# Side chains at the surface of a DUF3795 domain-containing protein

The target is a DUF3795 domain-containing protein from Candidatus Woesearchaeota archaeon; the stretch used here may be one domain of it.

Target sequence: MEKNLCQLEELKLHCMGCCGHDFKSRYEVEKAIKKNTASFHKAEDKRKWGRRSPGYVRPCGICYNIILDGYKAYCPLHPSKNQGKDLRDSDCELDYLCKTFKLFKMWDEKKQQRFLDFLKSKNLDWYEYSIGMDQNLLLEEFQKLEETSER

The site combines helix residues G50, R51, D91, E93 and L94 with loop residues that include H21, D22, K24, the run from R52 to P59, Y64, D89, S90 and Y96. Its chemistry is mixed. D89, D91 and E93 make one part acidic, R51, R52 and R58 supply positive charge, and Y56, P54 and P59 offer surfaces for packing.

The binder is a 91-residue minibinder. Every structure and every verdict below is computed; nobody has measured how tightly any of these designs binds.

Starting design: MSKKLKDYMLEFFKKLLEHGEWEDPEVQIKFIIWKIERFKEKVGNNKKAQEILSELEEILKEILKRGEYGEKERKKIQKKIEKVVKNLKKL

A model of the two together, with the target as the first chain:
């Protein structure tokens, strides 16, 4: 059973942690994503919209192409949003997996489920989840819990 | 070095040559340096690729250290990126 930790719909967990660098405050990131989202809704061409800036990241560290739809932070240029066609060009590594996701894929199904239960218990929103994954904070907390219970 | 990795790096650097000013040069330069380090990890012991990437990275770090982001710095970065694109194509 394959789970995508980047977009865990059943837990309403949506990660943008790989979509930027050196994130500033929550407020600044939310403000930037609001701008991205508003401009996306006015765009007639997704690919052209994705190339509207000469840079890759906004001042707060977030990619120019991350939008927010309710509780879902995601890139609308991703192949999953375009019938398999990747409109992101070269901005993202298609095969990139964060450290936590790499480890998760190596765990057996029981440990994978314990991690999912752990995530569910945290009641995270998209920002908290993204930062927790990007900084390996969720992984570290989970590993500590696993170490104490493996006795 | 795989053709897929080479094309990926070329596309990344070519986008940086598109017209317009960066909203925040300091933040953008830090991101580019971080990305160069990721590329250096992927090219491994390919010495020519390492040298090409390091030359750009060194210039960017120098600009960050001085903290000046005017027209002179922008043109210097653009010229160096053009050189990176040219040299990567030859690999």
């Amino acid at each position: 059973m394959e789970k995508n930790l980047c977009q865990l719909e059943e837990l309403k967990l949506h990660c943008m942690g790989c979509c930027g660098h050196d994130f500033k405050s929550r407020y600044e990131v939310e403000k930037a994503i609001k701008k991205n989202t508003a401009s996306f809704h006015k765009a007639e061409d997704k690919r052209k919209w994705g190339r509207r800036s000469p840079g890759y990241v906004r001042p707060c560290g977030i990619c120019y192409n991350i939008i927010l739809d309710g509780y879902k932070a995601y890139c609308p240029l991703h192949p999953s949003k375009n019938q398999g066609k990747d409109l992101r060009d070269s901005d993202c590594e298609l095969d990139y997996l964060c450290k936590t996701f790499k480890l998760f894929k190596m765990w057996d199904e029981k440990k994978q489920q314990r991690f999912l239960d752990f995530l569910k218990s945290k009641n995270l929103d998209w920002y908290e989840y993204s930062i927790g994954m990007d900084q390996n904070l969720l992984l570290e907390e989970f590993q500590k819990l696993e170490e104490t219970s493996e006795r | 070095m795989s053709k897929k990795l080479k094309d990926y790096m070329l596309e990344f650097f070519k986008k940086l040559l598109e017209h317009g000013e960066w909203e925040d040069p300091e933040v953008q330069i830090k991101f580019i340096i971080w990305k160069i380090e990721r590329f250096k990890e992927k090219v491994g012991n390919n010495k020519k690729a390492q040298e090409i990437l390091s030359e750009l990275e060194e210039i960017l770090k120098e600009i960050l250290k001085r903290g000046e982001y005017g027209e002179k710095e922008r043109k210097k970065i653009q010229k160096k990126i053009e050189k990176v694109v040219k040299n990567l194509k030859k690999l």

This is the first template. In its predicted complex, helix 1 of the binder lies along S90 to E93 and Y56, using Y8, E11, F12, K15 and L16. The loop after it places E18 near R51 and E23 near R58, and helix 2 brings V27, Q28, F31 and W34 to P59, the G55 to V57 stretch and H21. Each variant is compared with the current template, which changes only when a variant is predicted to do better.

## 1. K30→A

Q: Binder residue K30 sits on helix 2 and only just reaches the target's H21. What happens when its long, positively charged side chain is cut back to alanine?

A: Computed binding goes down by a large margin, and the template stays. The model no longer settles on a trustworthy placement for the binder, so there are no new contacts to read. The one slight contact K30 makes doesn't explain so big a drop.

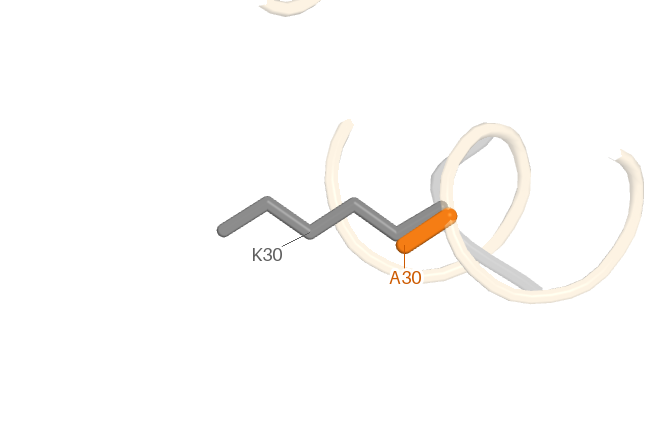
Close-up of K30→A, with the old side chain in gray and the new one in orange; no target residue, which would be blue, is close enough to be drawn. Dashes in these pictures mark polar contacts in a single prediction; some don't hold up in repeat predictions, and the text doesn't count them.

## 2. Y8→L with V27→R

Q: On helix 1, Y8 packs against S90, C92 and E93, and its side chain hydrogen-bonds to the backbone of E93. On helix 2, V27 rests on P59. What do leucine at 8 and arginine at 27 do together?

A: The pair is predicted to be damaging, though not drastically, and neither substitution is kept. L8 retains only a slight contact with S90. R27 reaches much further than valine, hydrogen-bonding to the backbone of H21, D22 and P59, but it also lies close to K24, which carries the same charge. That repulsion, along with the contacts lost at position 8, may outweigh the gains; the two effects can't be separated here.

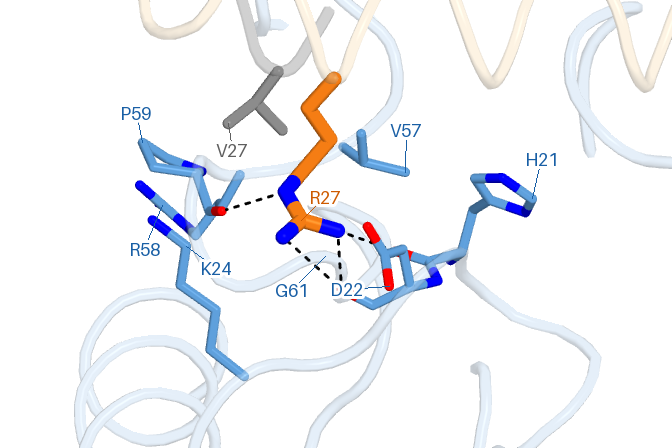
Close-up of V27→R beside H21, D22, K24, V57, R58, P59 and G61 of the target.

## 3. Q28→D

Q: Q28, on helix 2, packs on G55 while its side chain hydrogen-bonds to the backbone of Y56 and V57. Can aspartate, which is also polar but shorter and negatively charged, take its place?

A: It is predicted to be strongly damaging, and glutamine remains in the template. No reliable pose comes back, so the fate of those hydrogen bonds is unseen. A likely reason is that the shorter, charged side chain can't replace what the neutral amide offers.

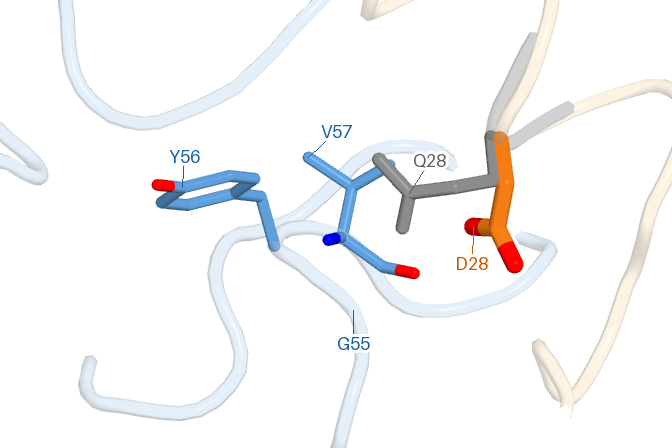
Close-up of Q28→D, laid onto the template's pose, with G55, Y56 and V57 of the target.

## 4. Q28→F with F39→L

Q: The same glutamine now becomes phenylalanine, while F39, further along helix 2 and without a steady target contact, becomes leucine. Does an aromatic ring suit the G55 to V57 stretch better?

A: Computed binding falls far below the template's, and both substitutions are dropped. Again the predicted arrangement is too uncertain to interpret. Phenylalanine has no polar group with which to hydrogen-bond to the backbone of Y56 and V57, which probably counts against it, but F39→L may share the blame.

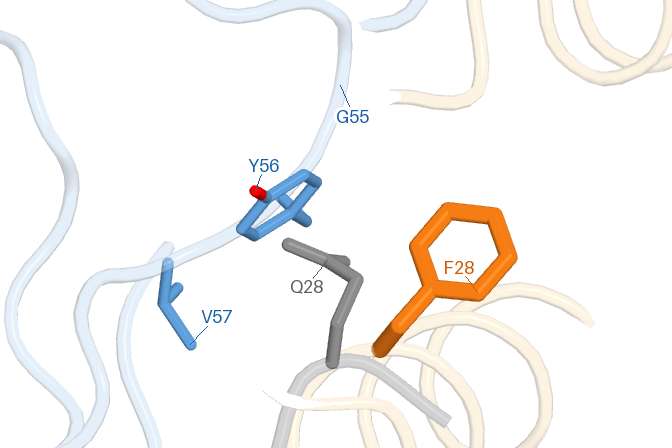
Close-up of Q28→F with G55, Y56 and V57 of the target.

## 5. E11→W with Q28→W

Q: E11, on helix 1, packs on S90 and makes a hydrogen bond to it through its own backbone. Q28 has the contacts already described. What if both become tryptophan?

A: This variant also drops a long way, so the template is unchanged. The model commits to no single placement. Two bulky, mostly nonpolar side chains replace two polar ones, and their size may be hard to fit, but the variant can't show which one costs more.

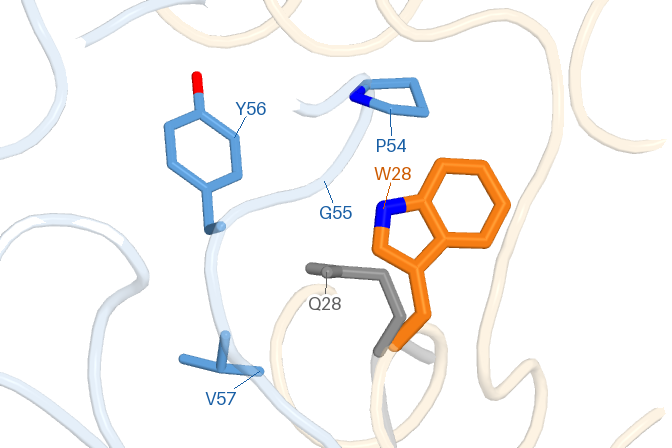
Close-up of Q28→W, laid onto the template's pose, with P54, G55, Y56 and V57 of the target.

## 6. F12→Y with K30→D

Q: F12, on helix 1, packs on Y56 and hydrogen-bonds to it through its backbone. K30 lies near H21. How do a hydroxyl added at 12 and a reversed charge at 30 fare together?

A: The prediction is a severe loss, and neither substitution is carried forward. No dependable contacts emerge. Position 30 has now lost its positive charge in two variants, and both fall far, which hints that the charge matters; the effect of tyrosine at 12 remains unknown.

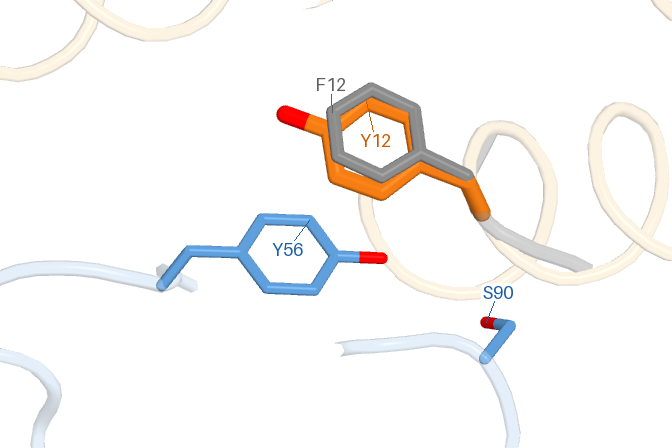
Close-up of F12→Y, laid onto the template's pose, with Y56 and S90 of the target.

## 7. E11→N with E23→N

Q: E11 touches S90. E23, in the loop between the helices, forms a salt bridge with R58, packs on P59 and hydrogen-bonds to Y64. What follows when both glutamates become neutral asparagines?

A: Computed binding goes down sharply, and the template keeps both glutamates. The binder's position can't be pinned down. Asparagine has no charge with which to pair with R58, a plausible part of the cost, although the change at 11 is tied up in the same result.

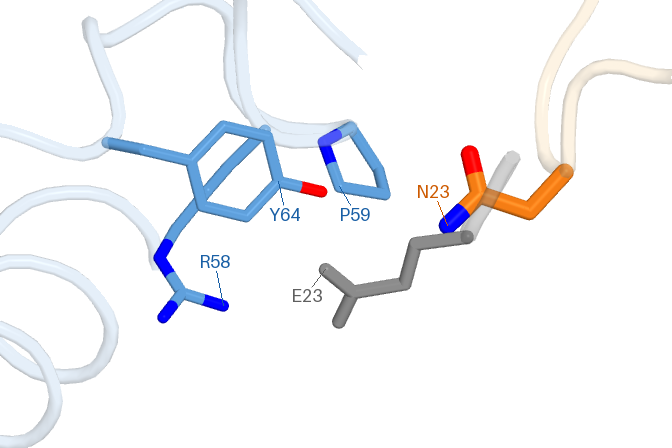
Close-up of E23→N with R58, P59 and Y64 of the target.

## 8. F31→M

Q: F31, on helix 2, packs against H21, Y56 and V57. Does methionine, flexible and nonpolar but not aromatic, serve as well?

A: It is predicted to be damaging, by a clear but not extreme amount, so phenylalanine stays. M31 still packs on Y56 and V57 but loses H21. Elsewhere W34 gains Y96 and K35 gains a salt bridge with E93, while Y8 gives up its hydrogen bond to E93. The loss of a flat aromatic ring near H21 and Y56 is a reasonable explanation.

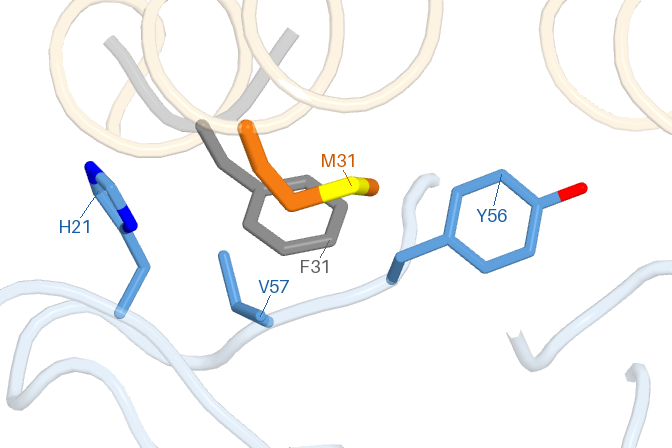
Close-up of F31→M with H21, Y56 and V57 of the target.

## 9. H19→L

Q: H19 sits in the loop, just grazing P54. Is leucine, which is nonpolar, an acceptable replacement?

A: Far from being tolerated, it is predicted to cost a great deal, and histidine is retained. The model gives no trustworthy pose. So faint a contact with P54 doesn't account for the size of the fall.

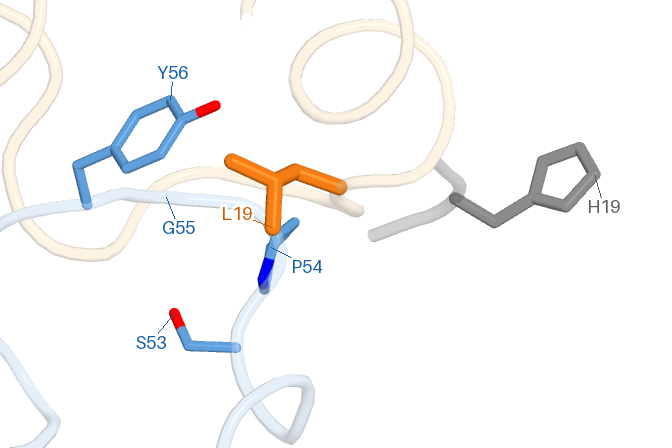
Close-up of H19→L, laid onto the template's pose, with S53, P54, G55 and Y56 of the target.

## 10. E23→D with V27→I

Q: Two conservative changes come together: E23, which bridges to R58 and also meets P59 and Y64, becomes the shorter aspartate, and V27, which packs on P59, becomes the slightly larger isoleucine. Are they mild in effect too?

A: Not according to the prediction, which puts the variant clearly below the template. D23 has no steady contact with the target, while I27 shifts to H21, D22, V57 and G61. F31 loses H21 as well. The shorter acid probably falls short of R58, but the shift at 27 may also contribute.

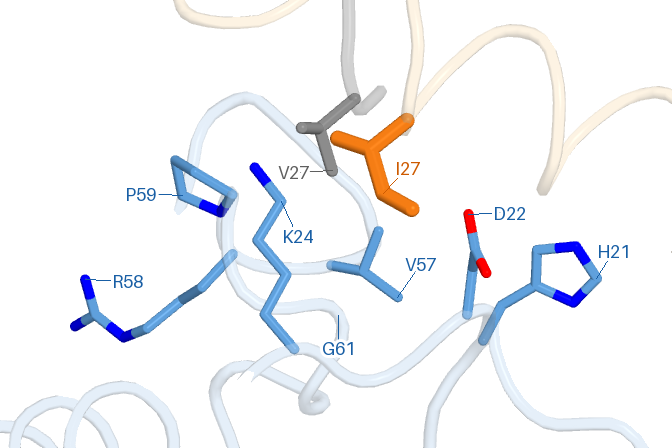
Close-up of V27→I with H21, D22, K24, V57, R58, P59 and G61 of the target.

## 11. E11→R with R38→Y

Q: E11 packs on S90 in a neighborhood that includes the acidic D89 and D91. R38, on helix 2, has no steady target contact. What do arginine at 11 and tyrosine at 38 do?

A: Computed binding goes up, and this variant becomes the new template, carrying R11 and Y38. R11 hydrogen-bonds through its side chain to the backbone of D89 and still packs on S90, while Y38 packs on Y96. Y8 loses S90 and K42 loses its salt bridge with E93. Swapping a negative charge for a positive one beside acidic residues likely helps, but Y38 may deserve part of the credit.

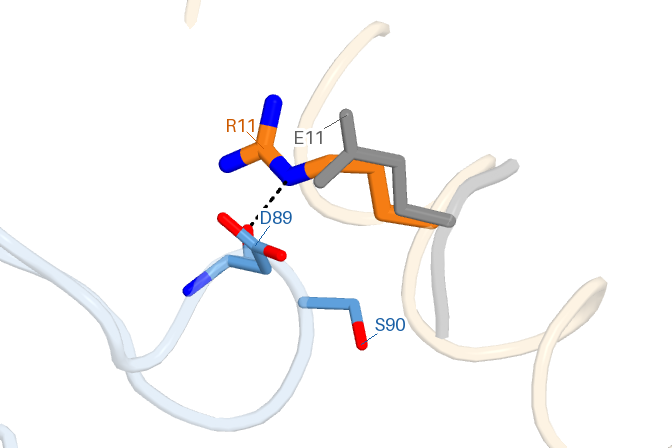
Close-up of E11→R with D89 and S90 of the target.

## 12. R11→F with Y38→F

Q: In the new template, R11 meets D89 and S90, and Y38 packs on Y96. What if both become phenylalanine?

A: The variant is predicted to be far worse, so R11 and Y38 remain. Its pose is too uncertain to yield contacts. F11 can't offer the positive charge that suits this acidic area, a likely factor, while Y38→F removes only a hydroxyl; their shares stay unresolved.

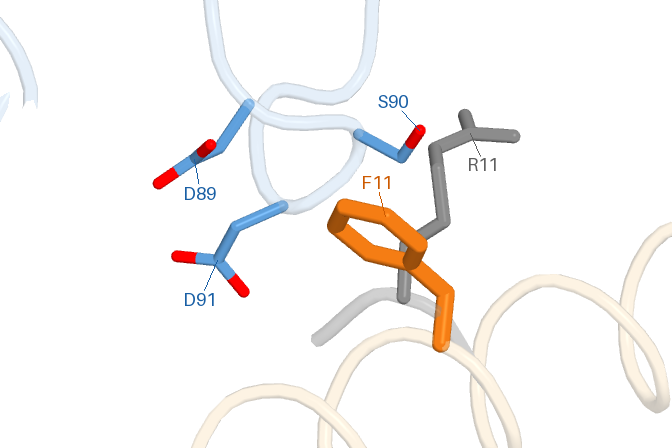
Close-up of R11→F with D89, S90 and D91 of the target.

## 13. Y8→W with E23→V

Q: Y8 now packs on C92 and E93 and hydrogen-bonds to the backbone of E93. E23 still holds R58, P59 and Y64. How do a larger aromatic at 8 and a nonpolar side chain at 23 perform?

A: Computed binding drops heavily, and both substitutions are discarded. W8 keeps the packing and now hydrogen-bonds to the backbone of C92, so its contacts look respectable. V23 touches only P54, and the salt bridge between E18 and R51 is lost too. Giving up the charge that pairs with R58 is the more visible cost, though W8 isn't cleared.

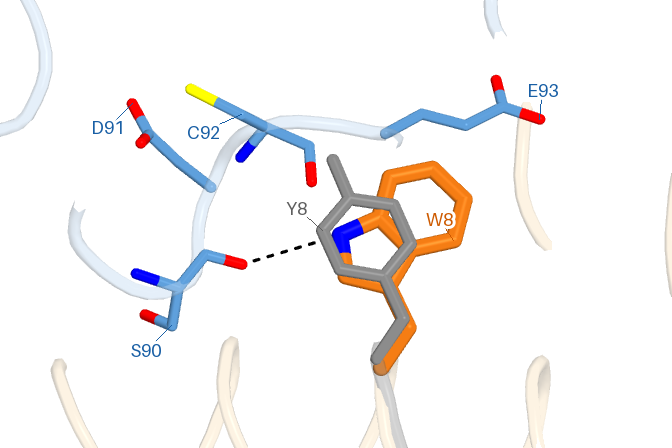
Close-up of Y8→W with S90, D91, C92 and E93 of the target.

## 14. F12→V with E18→D

Q: F12 packs on Y56 and hydrogen-bonds to it through its backbone, and E18 forms a salt bridge with R51. Can a smaller nonpolar residue and a shorter acid do these jobs?

A: The pair is predicted to be damaging, to a moderate degree, and the template holds. V12 still packs on Y56 but without the hydrogen bond, and D18 has no steady contact. Both new side chains are smaller than the old ones, which probably weakens their reach; the variant doesn't say which matters more.

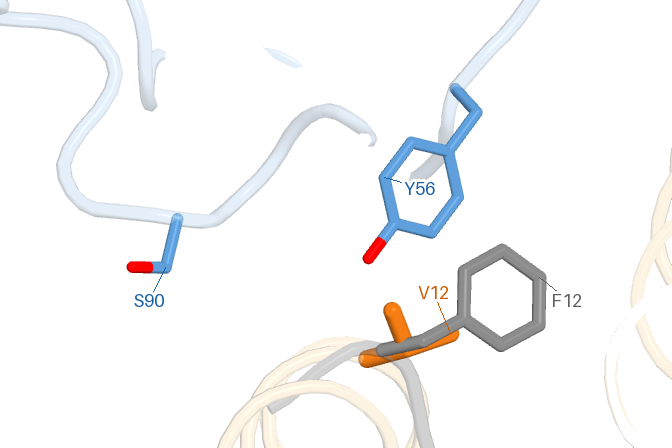
Close-up of F12→V with Y56 and S90 of the target.

## 15. Y8→I

Q: Y8 returns, this time changed alone. Its ring packs on C92 and E93, and its side chain hydrogen-bonds to the backbone of E93. What does the smaller, wholly nonpolar isoleucine do in a template that already has R11 and Y38?

A: It is predicted to be advantageous, and I8 joins R11 and Y38 in the template. I8 packs on D91, E93 and L94, and L5 now reaches L94 as well. R11 forms a salt bridge with E93, while K4 loses the one it had with D95. Nonpolar contact with L94 is a sensible reason for the gain.

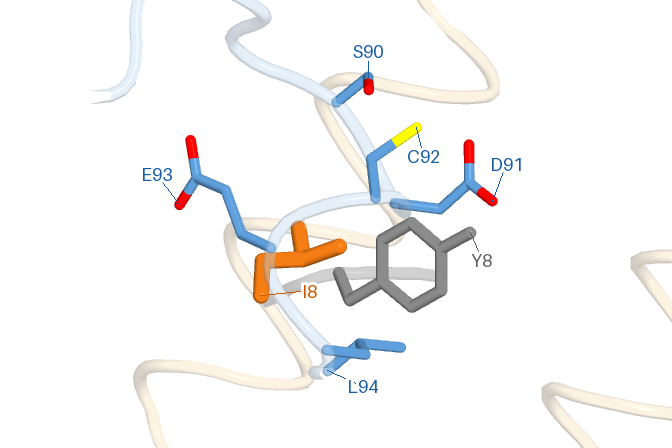
Close-up of Y8→I with S90, D91, C92, E93 and L94 of the target.

## 16. F31→S

Q: F31 now packs on G20, Y56 and V57. What happens if this ring gives way to serine, which is small and polar?

A: Computed binding goes down steeply, and F31 stays. S31 still touches Y56 and V57 but no longer G20, and L5 and I8 lose their packing on L94. Y38 and K42 pick up new contacts with D95 that don't make up for this. Serine is simply too small to fill the space of a phenylalanine, the likeliest cause.

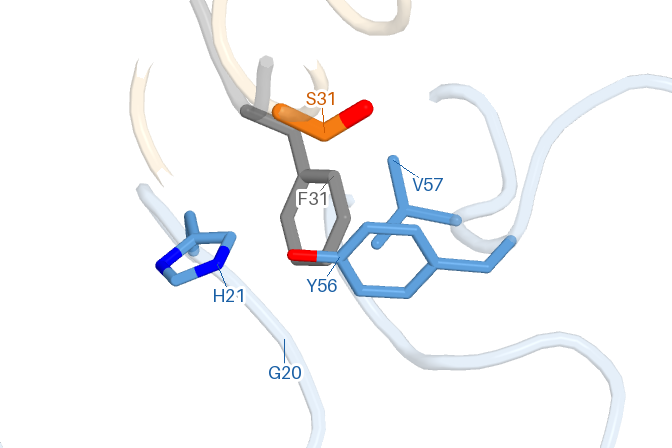
Close-up of F31→S with G20, H21, Y56 and V57 of the target.

## The design that stands at the end

The overall best is the variant from trial 15, which differs from the start by E11→R, R38→Y and Y8→I. It is predicted to bind far better than the starting design.

Final design: MSKKLKDIMLRFFKKLLEHGEWEDPEVQIKFIIWKIEYFKEKVGNNKKAQEILSELEEILKEILKRGEYGEKERKKIQKKIEKVVKNLKKL

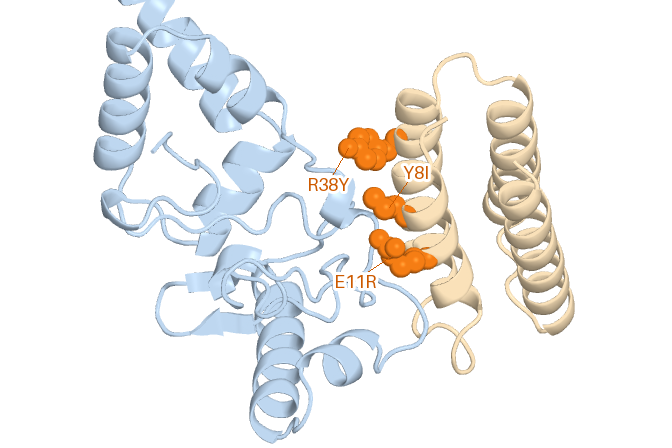
The whole final complex, with the target in pale blue, the binder in pale orange, and the side chains that differ from the start as orange spheres.

## What this target wants from a binder

The predictions favor a polar, uncharged side chain at position 28, facing G55, Y56 and V57. Glutamine outperforms aspartate in a clean comparison, and phenylalanine and tryptophan also fail there, though alongside other changes. At 31 they favor a full aromatic ring: methionine is worse and serine much worse, each tested alone. F12 looks worth keeping against Y56, but both of its replacements came with a partner.

Near D89, D91 and E93, positive charge seems welcome. R11 suits that role, with the caution that it arrived together with Y38, which packs near L94 and Y96. At position 8, isoleucine is favored beside L94 in the template that has R11 and Y38; leucine and tryptophan were tried only in pairs that failed.

Facing R58 and R51, the predictions favor glutamate at 23 and 18. Every change at 23 accompanies a loss, as does the one at 18, but none was tested alone. V27 likewise appears best left as it is against P59, and extra positive charge near K24 is a risk.

Finally, K30 and H19 deserve caution. They touched little in the starting design, yet changing either one alone is predicted to be very costly, so few visible contacts don't make a position free to change.